The surface this antibody Fv covers is a patchwork of strands, loops and helices on a cyclophilin-like domain-containing protein from Actinomycetes. Its light chain (VL) lays CDR-L1 against a cluster of aromatic and aliphatic side chains, while its heavy chain (VH) meets a neighbouring loop and a helix bearing a methionine. All structures and outcomes here come from a model that predicts and rates the interface, and none has been confirmed by experiment.

Target sequence: MGTAIRFRNVHTFIDVTIDEDNPTVRSLIDQLPLTNLNFADNAGLEKLVRLPHKLTIAGSPASGIHPGDLICFTPWNSIAFWYDPAGYKPNKKLVHLGRYRATMTQLEQITAAPVTAEVLTA

Starting design: VH: QVQLVQSGAEVKKPGASVKVSCKASGYTFTDSFLHWVRQAPGQGLEWMGRIHPGDGFAKYAPRLQDRVTMTRDTSTSTVYMELSSLRSEDTAVYYCARLVSDERNYRDVWGQGTTVTVSS VL: DVVMTQSPLSLPVTLGQPASISCKSSQSLEQYLIGNLLNWFQQRPGQSPRRLIYKASDRDSGVPDRFSGSGSGTDFTLKISRVEAEDVGVYYCMQLQQLPYTFGQGTRLEIK

Predicted complex (target, then binder):
Amino acid sequence: MGTAIRFRNVHTFIDVTIDEDNPTVRSLIDQLPLTNLNFADNAGLEKLVRLPHKLTIAGSPASGIHPGDLICFTPWNSIAFWYDPAGYKPNKKLVHLGRYRATMTQLEQITAAPVTAEVLTA
Amino acid sequence: QVQLVQSGAEVKKPGASVKVSCKASGYTFTDSFLHWVRQAPGQGLEWMGRIHPGDGFAKYAPRLQDRVTMTRDTSTSTVYMELSSLRSEDTAVYYCARLVSDERNYRDVWGQGTTVTVSS
Amino acid sequence: DVVMTQSPLSLPVTLGQPASISCKSSQSLEQYLIGNLLNWFQQRPGQSPRRLIYKASDRDSGVPDRFSGSGSGTDFTLKISRVEAEDVGVYYCMQLQQLPYTFGQGTRLEIK
Repeated sequence: MGTAIRFRNVHTFIDVTIDEDNPTVRSLIDQLPLTNLNFADNAGLEKLVRLPHKLTIAGSPASGIHPGDLICFTPWNSIAFWYDPAGYKPNKKLVHLGRYRATMTQLEQITAAPVTAEVLTA
Repeated sequence: QVQLVQSGAEVKKPGASVKVSCKASGYTFTDSFLHWVRQAPGQGLEWMGRIHPGDGFAKYAPRLQDRVTMTRDTSTSTVYMELSSLRSEDTAVYYCARLVSDERNYRDVWGQGTTVTVSS
Repeated sequence: DVVMTQSPLSLPVTLGQPASISCKSSQSLEQYLIGNLLNWFQQRPGQSPRRLIYKASDRDSGVPDRFSGSGSGTDFTLKISRVEAEDVGVYYCMQLQQLPYTFGQGTRLEIK
């Protein structure tokens, strides 16, 4: 797909490249733009936020987690920038949404102020 | 093979600073956090902080935050830990470590340790 | 900070007998995806620490199967089913749930 999602606040932005077409990604894109997303650090491993509207999960393949993944955790209806994951095997509660590149400074900054997520098209 | 090789032992007077180096080899230096952990003689382990070599972003243990600085040099694959305003309780072995909890990635790797002695 | 409390602090053991080390955290180490963010380290005399167990119960490659970890939430145990002479050293639990990362006080295992 050529679609990207920009997550931005007053300090920085992180662009996520959509590299997989699944029902969960389509559900996320259909909700954009989203404002006032308050990302928080979890365990020094990820920056996550719970989304205000439920994502479609059925039909999406299970995923593992690698540094640079944007991942949905289905029981919490959350998305997260993973940067230092523990070793996970593919898990049916995880859905891959896309890939991102960010420095640790950008990841810290994304948690420092409310975030707007919006579609960028080529 | 993955290695972390640290600089040699240091003897310092109270009030001075010490800078310990840790050279990484055998993996992509900028992909993983490196941690510093110290151990006073006969005592347990104390986590001091971590640095991400990609952009040099560091976080420190709150009780050391005003005295510790971690930096890196990507051209030499080396991280540095500097501790200022040294006191006798800073006498310890200082380790750098790659602390990974993931069997698919790298196992934990520890440097050999650097003894820092603070005495009059 | 998460406080990690080990017991016992000194553990004399007869060669070939089992050993058990307790580690308790001041708050839950369970993460929704990861399981329990608790590692066990061994430090042999004069050596750097080495990881034995991660995620409370997963044994590292090359660690003998006489070592096992168990527990969840706030209560964790490292067991050695048959202590060997090479097991002498200090054992530490470490939580990775939140910064700052913290270690237990250590348990010194000795052959009596």

Numbering is sequential along each chain. Antibody residues are marked VH or VL, and unmarked residues belong to the target. Each trial is compared with the parent, the best design so far.

Trial 1 makes VH D55N in CDR-H2. The aspartate rests against T103 and hydrogen bonds to the backbone of M104 and T105, as well as to the T105 side chain. The mutation is expected to hurt. The model cannot place the variant with confidence. Asparagine is nearly the same size, so the likely loss is the negative charge, which suits the backbone NH groups at the start of a helix.

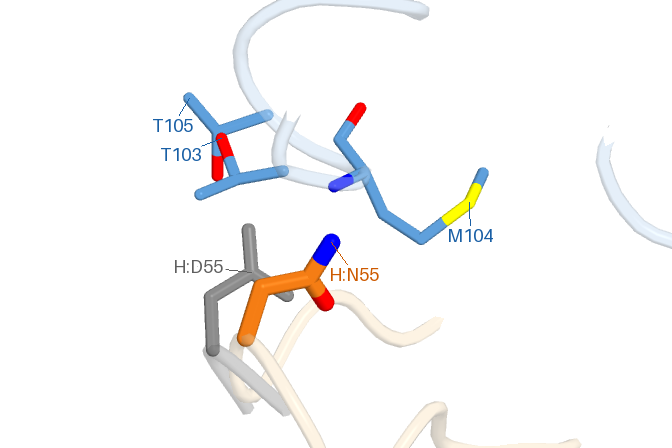
VH D55N is laid onto the parent's pose near T103, M104 and T105, with the old side chain gray, the new one orange and target residues blue. Here and below, any dashes link polar atoms that lie close in one sampled model; the description keeps to bonds found in a majority of the models.

Trial 2 combines VH R50K/VL Y101H. The arginine forms a salt bridge with D84, and the tyrosine only grazes A43 and G44. By the model, this pair is less likely to bind. No reliable pose emerges, and either mutation could be responsible.

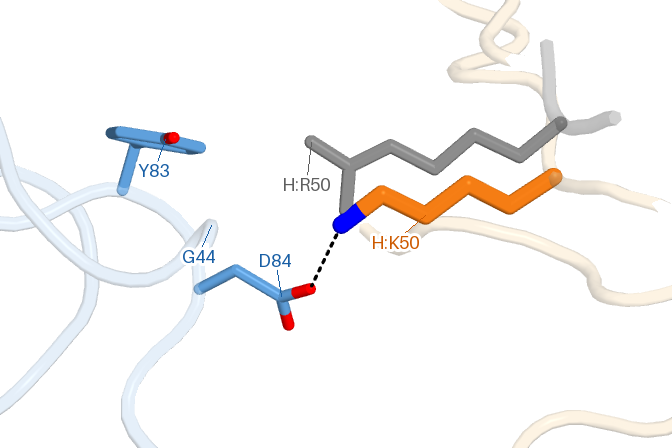
VH R50K is shown with target residues G44, Y83 and D84.

Trial 3, VH F33K, replaces a CDR-H1 ring that lies against Y83, D84 and M104. This is expected to hurt, and it leaves the binding geometry uncertain. A flexible, charged lysine is probably a poor substitute for a flat ring beside tyrosine and methionine.

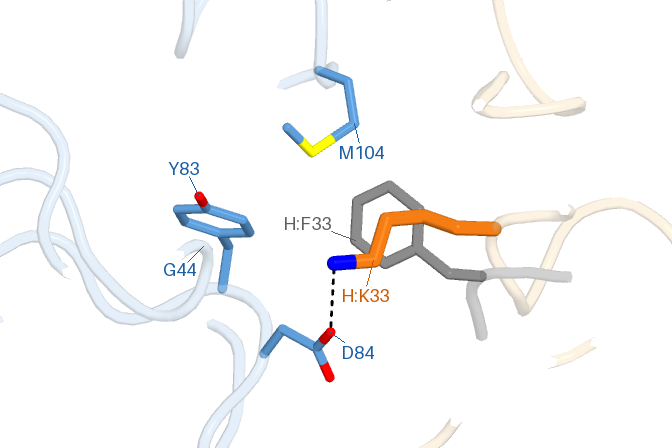
VH F33K appears among target residues G44, Y83, D84 and M104.

Trial 4 is VH F33Y/VL L33I. It adds a hydroxyl to that same ring and reshapes a CDR-L1 leucine nestled among F73, W82, Y88 and L94. The model rates the variant less likely to bind and offers no dependable structure. Either site may be sensitive to shape, but the trial cannot tell us which.

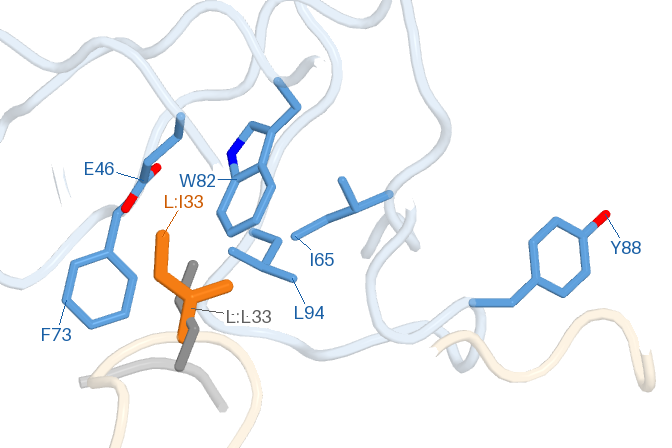
VL L33I is drawn with target residues including F73, W82, Y88 and L94.

Trial 5 makes VL Y32W. This CDR-L1 tyrosine hydrogen bonds to E46 and presses against E46, F73 and W76. Tryptophan is expected to hurt. With the pose unresolved, one plausible reading is that the larger double ring fits this space poorly.

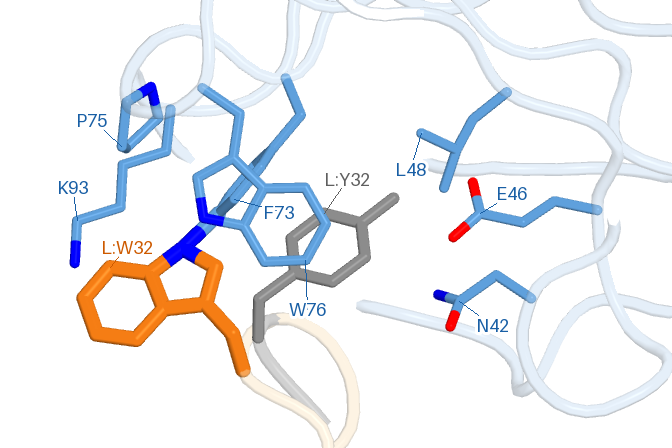
VL Y32W is shown near target residues including E46, F73 and W76.

Trial 6, VL Y32F, keeps the ring that meets F73 and W76 and removes the hydroxyl available to E46. The result is less likely to bind, by the model, and cannot be placed reliably either. Since only the hydroxyl differs, its hydrogen bond probably matters. The starting design is still the parent.

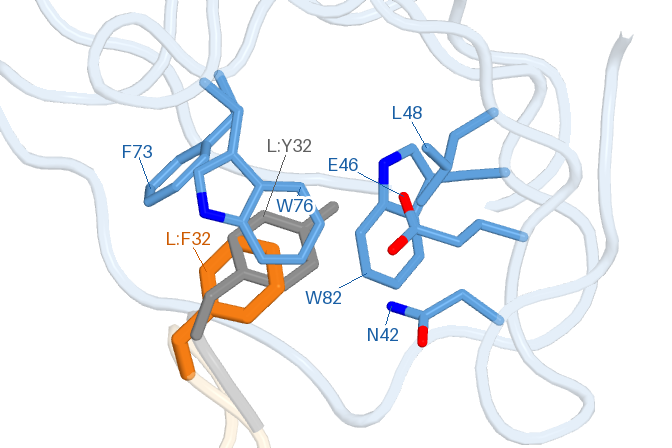
VL Y32F is shown with target residues including E46, L48, F73 and W76.

Trial 7 makes VL Q97Y in CDR-L3, where the glutamine just brushes A43. The model finds this variant far more likely to bind, and it becomes the parent. Yet the tyrosine also just brushes A43, while VH R50 loses its salt bridge to D84 and VH R104 its hydrogen bond to H66. The contacts do not explain the gain.

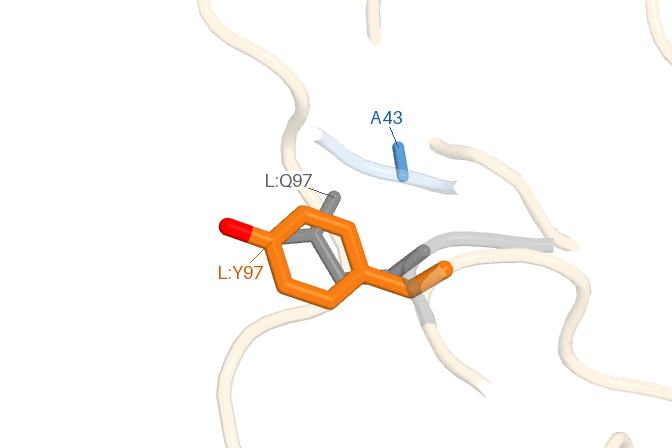
VL Q97Y is drawn beside target residue A43.

Trial 8 is VL I34F, at a CDR-L1 isoleucine that touches L45 and Y88. It is expected to make little difference, so the parent stays. The phenylalanine keeps both partners and reaches W82, and VH F57 picks up T105, but VL Q31 loses its hydrogen bond to N42. The gains and the loss may roughly cancel.

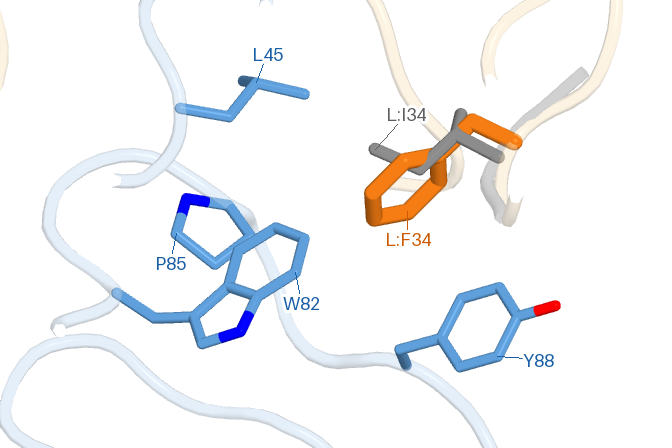
VL I34F appears with target residues L45, W82, P85 and Y88.

Trial 9, VL Q31I, replaces a CDR-L1 glutamine that hydrogen bonds to N42 and E46. This is expected to hurt a great deal. Isoleucine leans on L45 but can make neither bond. Next door, VL Y32 loses contact with L48 and VL L33 with W82, although VL L37 gains L45. The glutamine's amide seems to help seat the whole loop.

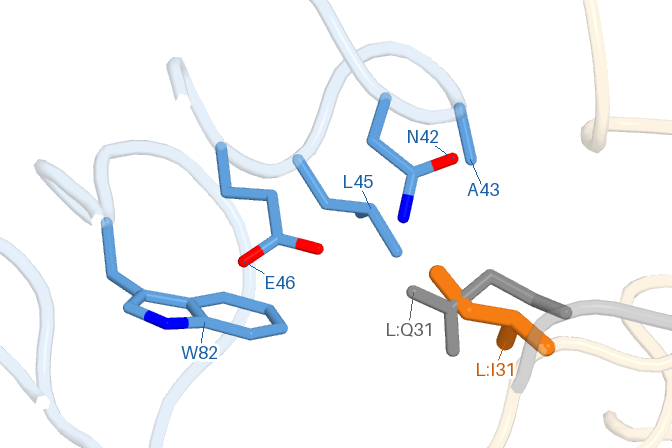
VL Q31I is shown with target residues N42, A43, L45, E46 and W82.

Trial 10 makes VH D55Y. In this parent, the aspartate sits against T103 and M104 and hydrogen bonds to the backbone and side chain of T105. By the model, the variant is far less likely to bind, and its placement is uncertain. Like asparagine, tyrosine gives up the charge, and its bulk may also crowd the helix.

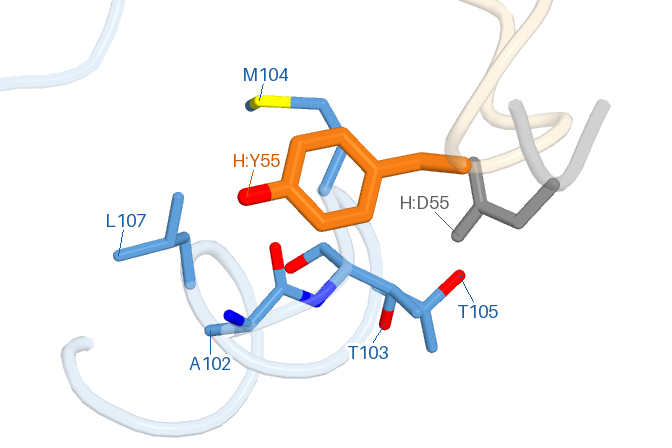
VH D55Y is laid onto the parent's pose near target residues including T103, M104 and T105.

Trial 11 moves to CDR-H3 with VH D102T. The aspartate makes only glancing contact with P85, A86 and Y88. Threonine is expected to help and is carried forward. It settles against P85, perhaps because its methyl group suits the nonpolar proline ring better than a carboxylate does. Removing a negative charge near D84 could also contribute.

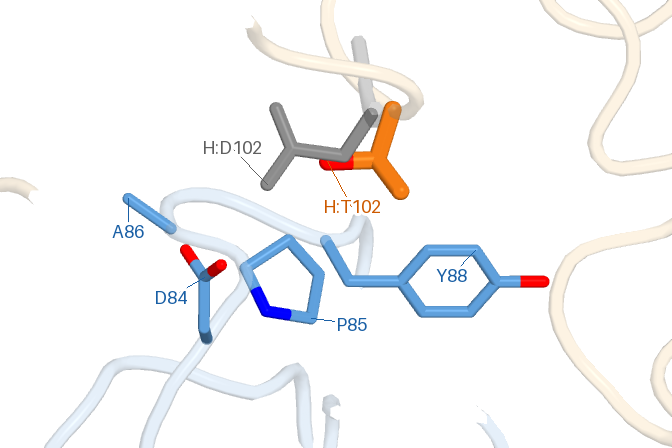
VH D102T is drawn with target residues D84, P85, A86 and Y88.

Trial 12 combines VH R50I/VL I34F. The arginine now only skims G44 and Y83, and the VL isoleucine touches Y88. Together the mutations make a design more likely to bind, by the model, and both join the parent. VH I50 has no lasting target contact, whereas VL F34 spreads across L45, W82, P85 and Y88. VH T102 also gains L45, and VL Q31 gives up its hydrogen bond to E46. The wider nonpolar contact may contribute, but VL I34F alone was about neutral in an earlier parent and VH R50I is untested alone, so the credit goes to the pair.

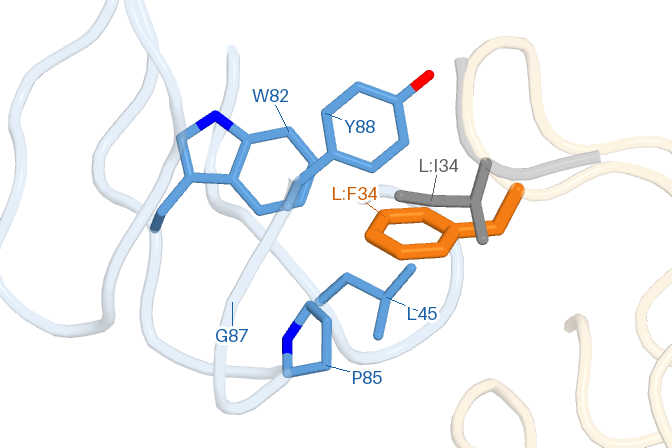
VL I34F is shown among target residues L45, W82, P85, G87 and Y88.

Trial 13 makes VH E103Y, at a CDR-H3 glutamate that scarcely reaches G87. The model finds it about as likely to bind as the parent, and it is not kept. The tyrosine rests on A86 and hydrogen bonds to the backbone of G87, a reminder that new contacts need not improve a prediction.

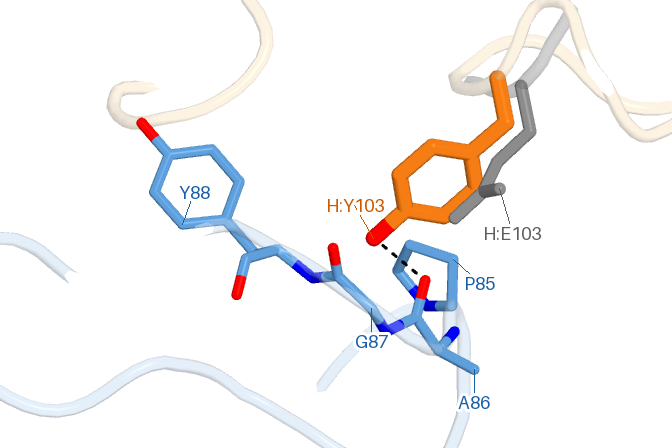
VH E103Y appears beside target residues P85, A86, G87 and Y88.

Trial 14 is VH S32H/VH E103T. The CDR-H1 serine has no consistent contact with the target, and the glutamate is still at the fringe of G87. The pair is expected to help and becomes the new parent. The histidine lies against P85, which VL F34 no longer touches, and the threonine lightly meets A86. A ring against proline might be useful, as might shedding another negative charge, but neither mutation is tested separately.

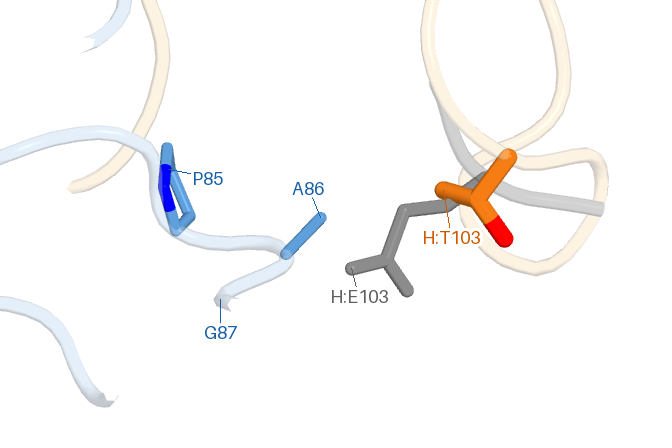
VH E103T is drawn with target residues P85, A86 and G87.

Trial 15 revisits VL Y32W in the current parent, where the tyrosine fits among N42, E46, L48, F73 and W76 and hydrogen bonds to E46. By the model, the variant is far less likely to bind. Tryptophan keeps a bond to E46 and the aromatic contacts, and reaches L94, but lets go of N42 and L48. VL Q31 loses its hydrogen bond to N42 and VL L33 its backbone bond to Y88, while VL L37 gains A43. The bigger ring probably shifts the loop at its neighbours' expense.

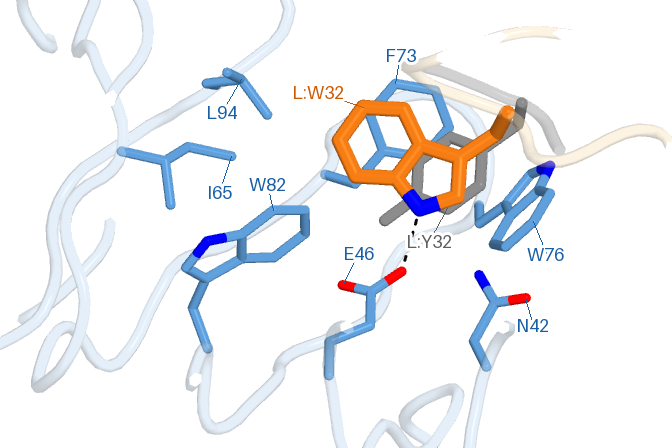
VL Y32W is shown with target residues including N42, E46, F73, W76 and L94.

Trial 16, VH F33N, swaps out the ring that now rests on Y83 and M104. The mutation is expected to hurt. Asparagine holds no stable contact with the target and is likely too short and polar to fill the ring's place.

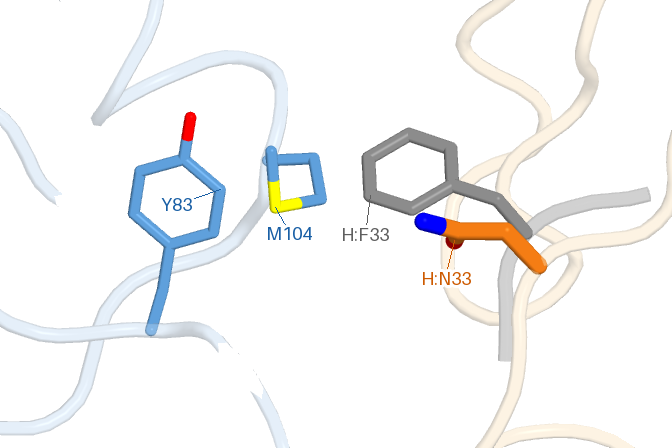
VH F33N appears with target residues Y83 and M104.

Trial 17 makes VH F33L/VH F57L. The first phenylalanine meets Y83 and M104, and the second, in CDR-H2, meets M104 and E108. The model judges this variant less likely to bind. VH L57 keeps both partners, while VH L33 falls out of contact. That points toward VH position 33, in line with the other replacements there, though a cost at VH position 57 cannot be excluded.

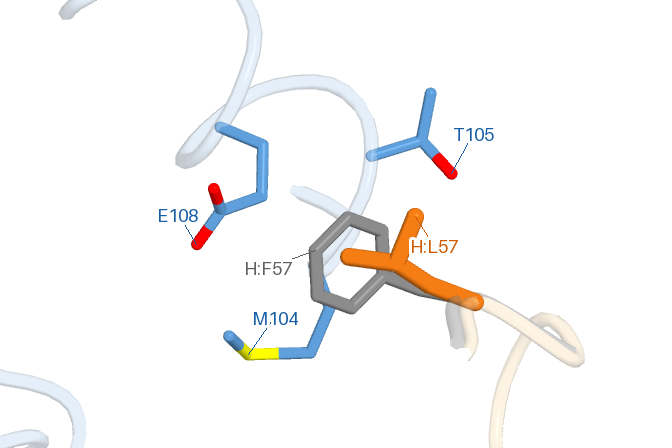
VH F57L is drawn with target residues M104, T105 and E108.

The best design overall comes from trial 14. It carries VH S32H/R50I/D102T/E103T and VL I34F/Q97Y, and by the model it is far more likely to bind than the start, with a confidently predicted interface.

Final design: VH: QVQLVQSGAEVKKPGASVKVSCKASGYTFTDHFLHWVRQAPGQGLEWMGIIHPGDGFAKYAPRLQDRVTMTRDTSTSTVYMELSSLRSEDTAVYYCARLVSTTRNYRDVWGQGTTVTVSS VL: DVVMTQSPLSLPVTLGQPASISCKSSQSLEQYLFGNLLNWFQQRPGQSPRRLIYKASDRDSGVPDRFSGSGSGTDFTLKISRVEAEDVGVYYCMQLYQLPYTFGQGTRLEIK

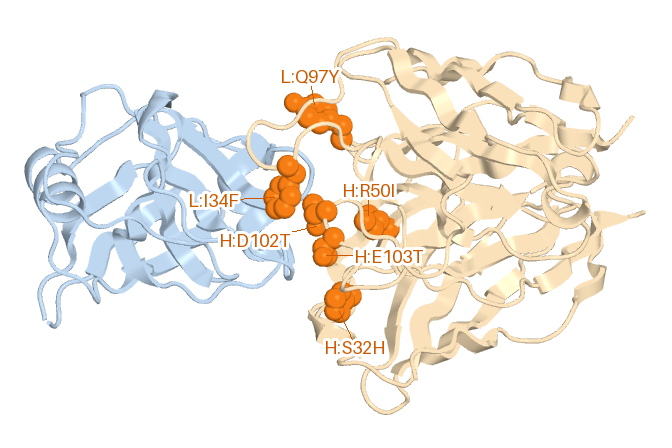
The whole final complex shows the target in pale blue and the antibody in pale orange, with side chains that differ from the start as orange spheres.

Against this target, the predictions favor a CDR-L1 closely fitted to the aromatic cluster and its polar rim. That means a glutamine at VL 31 to bond with N42, and a tyrosine at VL 32, with a ring for F73 and W76 and a hydroxyl for E46. Nonpolar side chains at VL 33 and VL 34, leucine and phenylalanine in the best design, cover W82 and Y88. Tyrosine at VL 97, beside A43, gives the largest predicted gain, though the reason is unclear.

On the heavy chain, they favor an aspartate at VH 55 for the start of the helix and a phenylalanine at VH 33 against Y83 and M104. VH H52 and VH F57 also flank M104, and VH K59 forms a salt bridge with E108. Near the P85 loop, a small neutral threonine is preferred to aspartate at VH 102. VH H32 with VH T103, and VH I50 with VL F34, are supported only as pairs.

The predictions argue against losing the charge at VH 55, replacing the ring at VH 33, trading the amide at VL 31 for a nonpolar group, and enlarging VL Y32 or removing its hydroxyl. At VH 55 and VL 32, even the closest chemical relative is expected to hurt.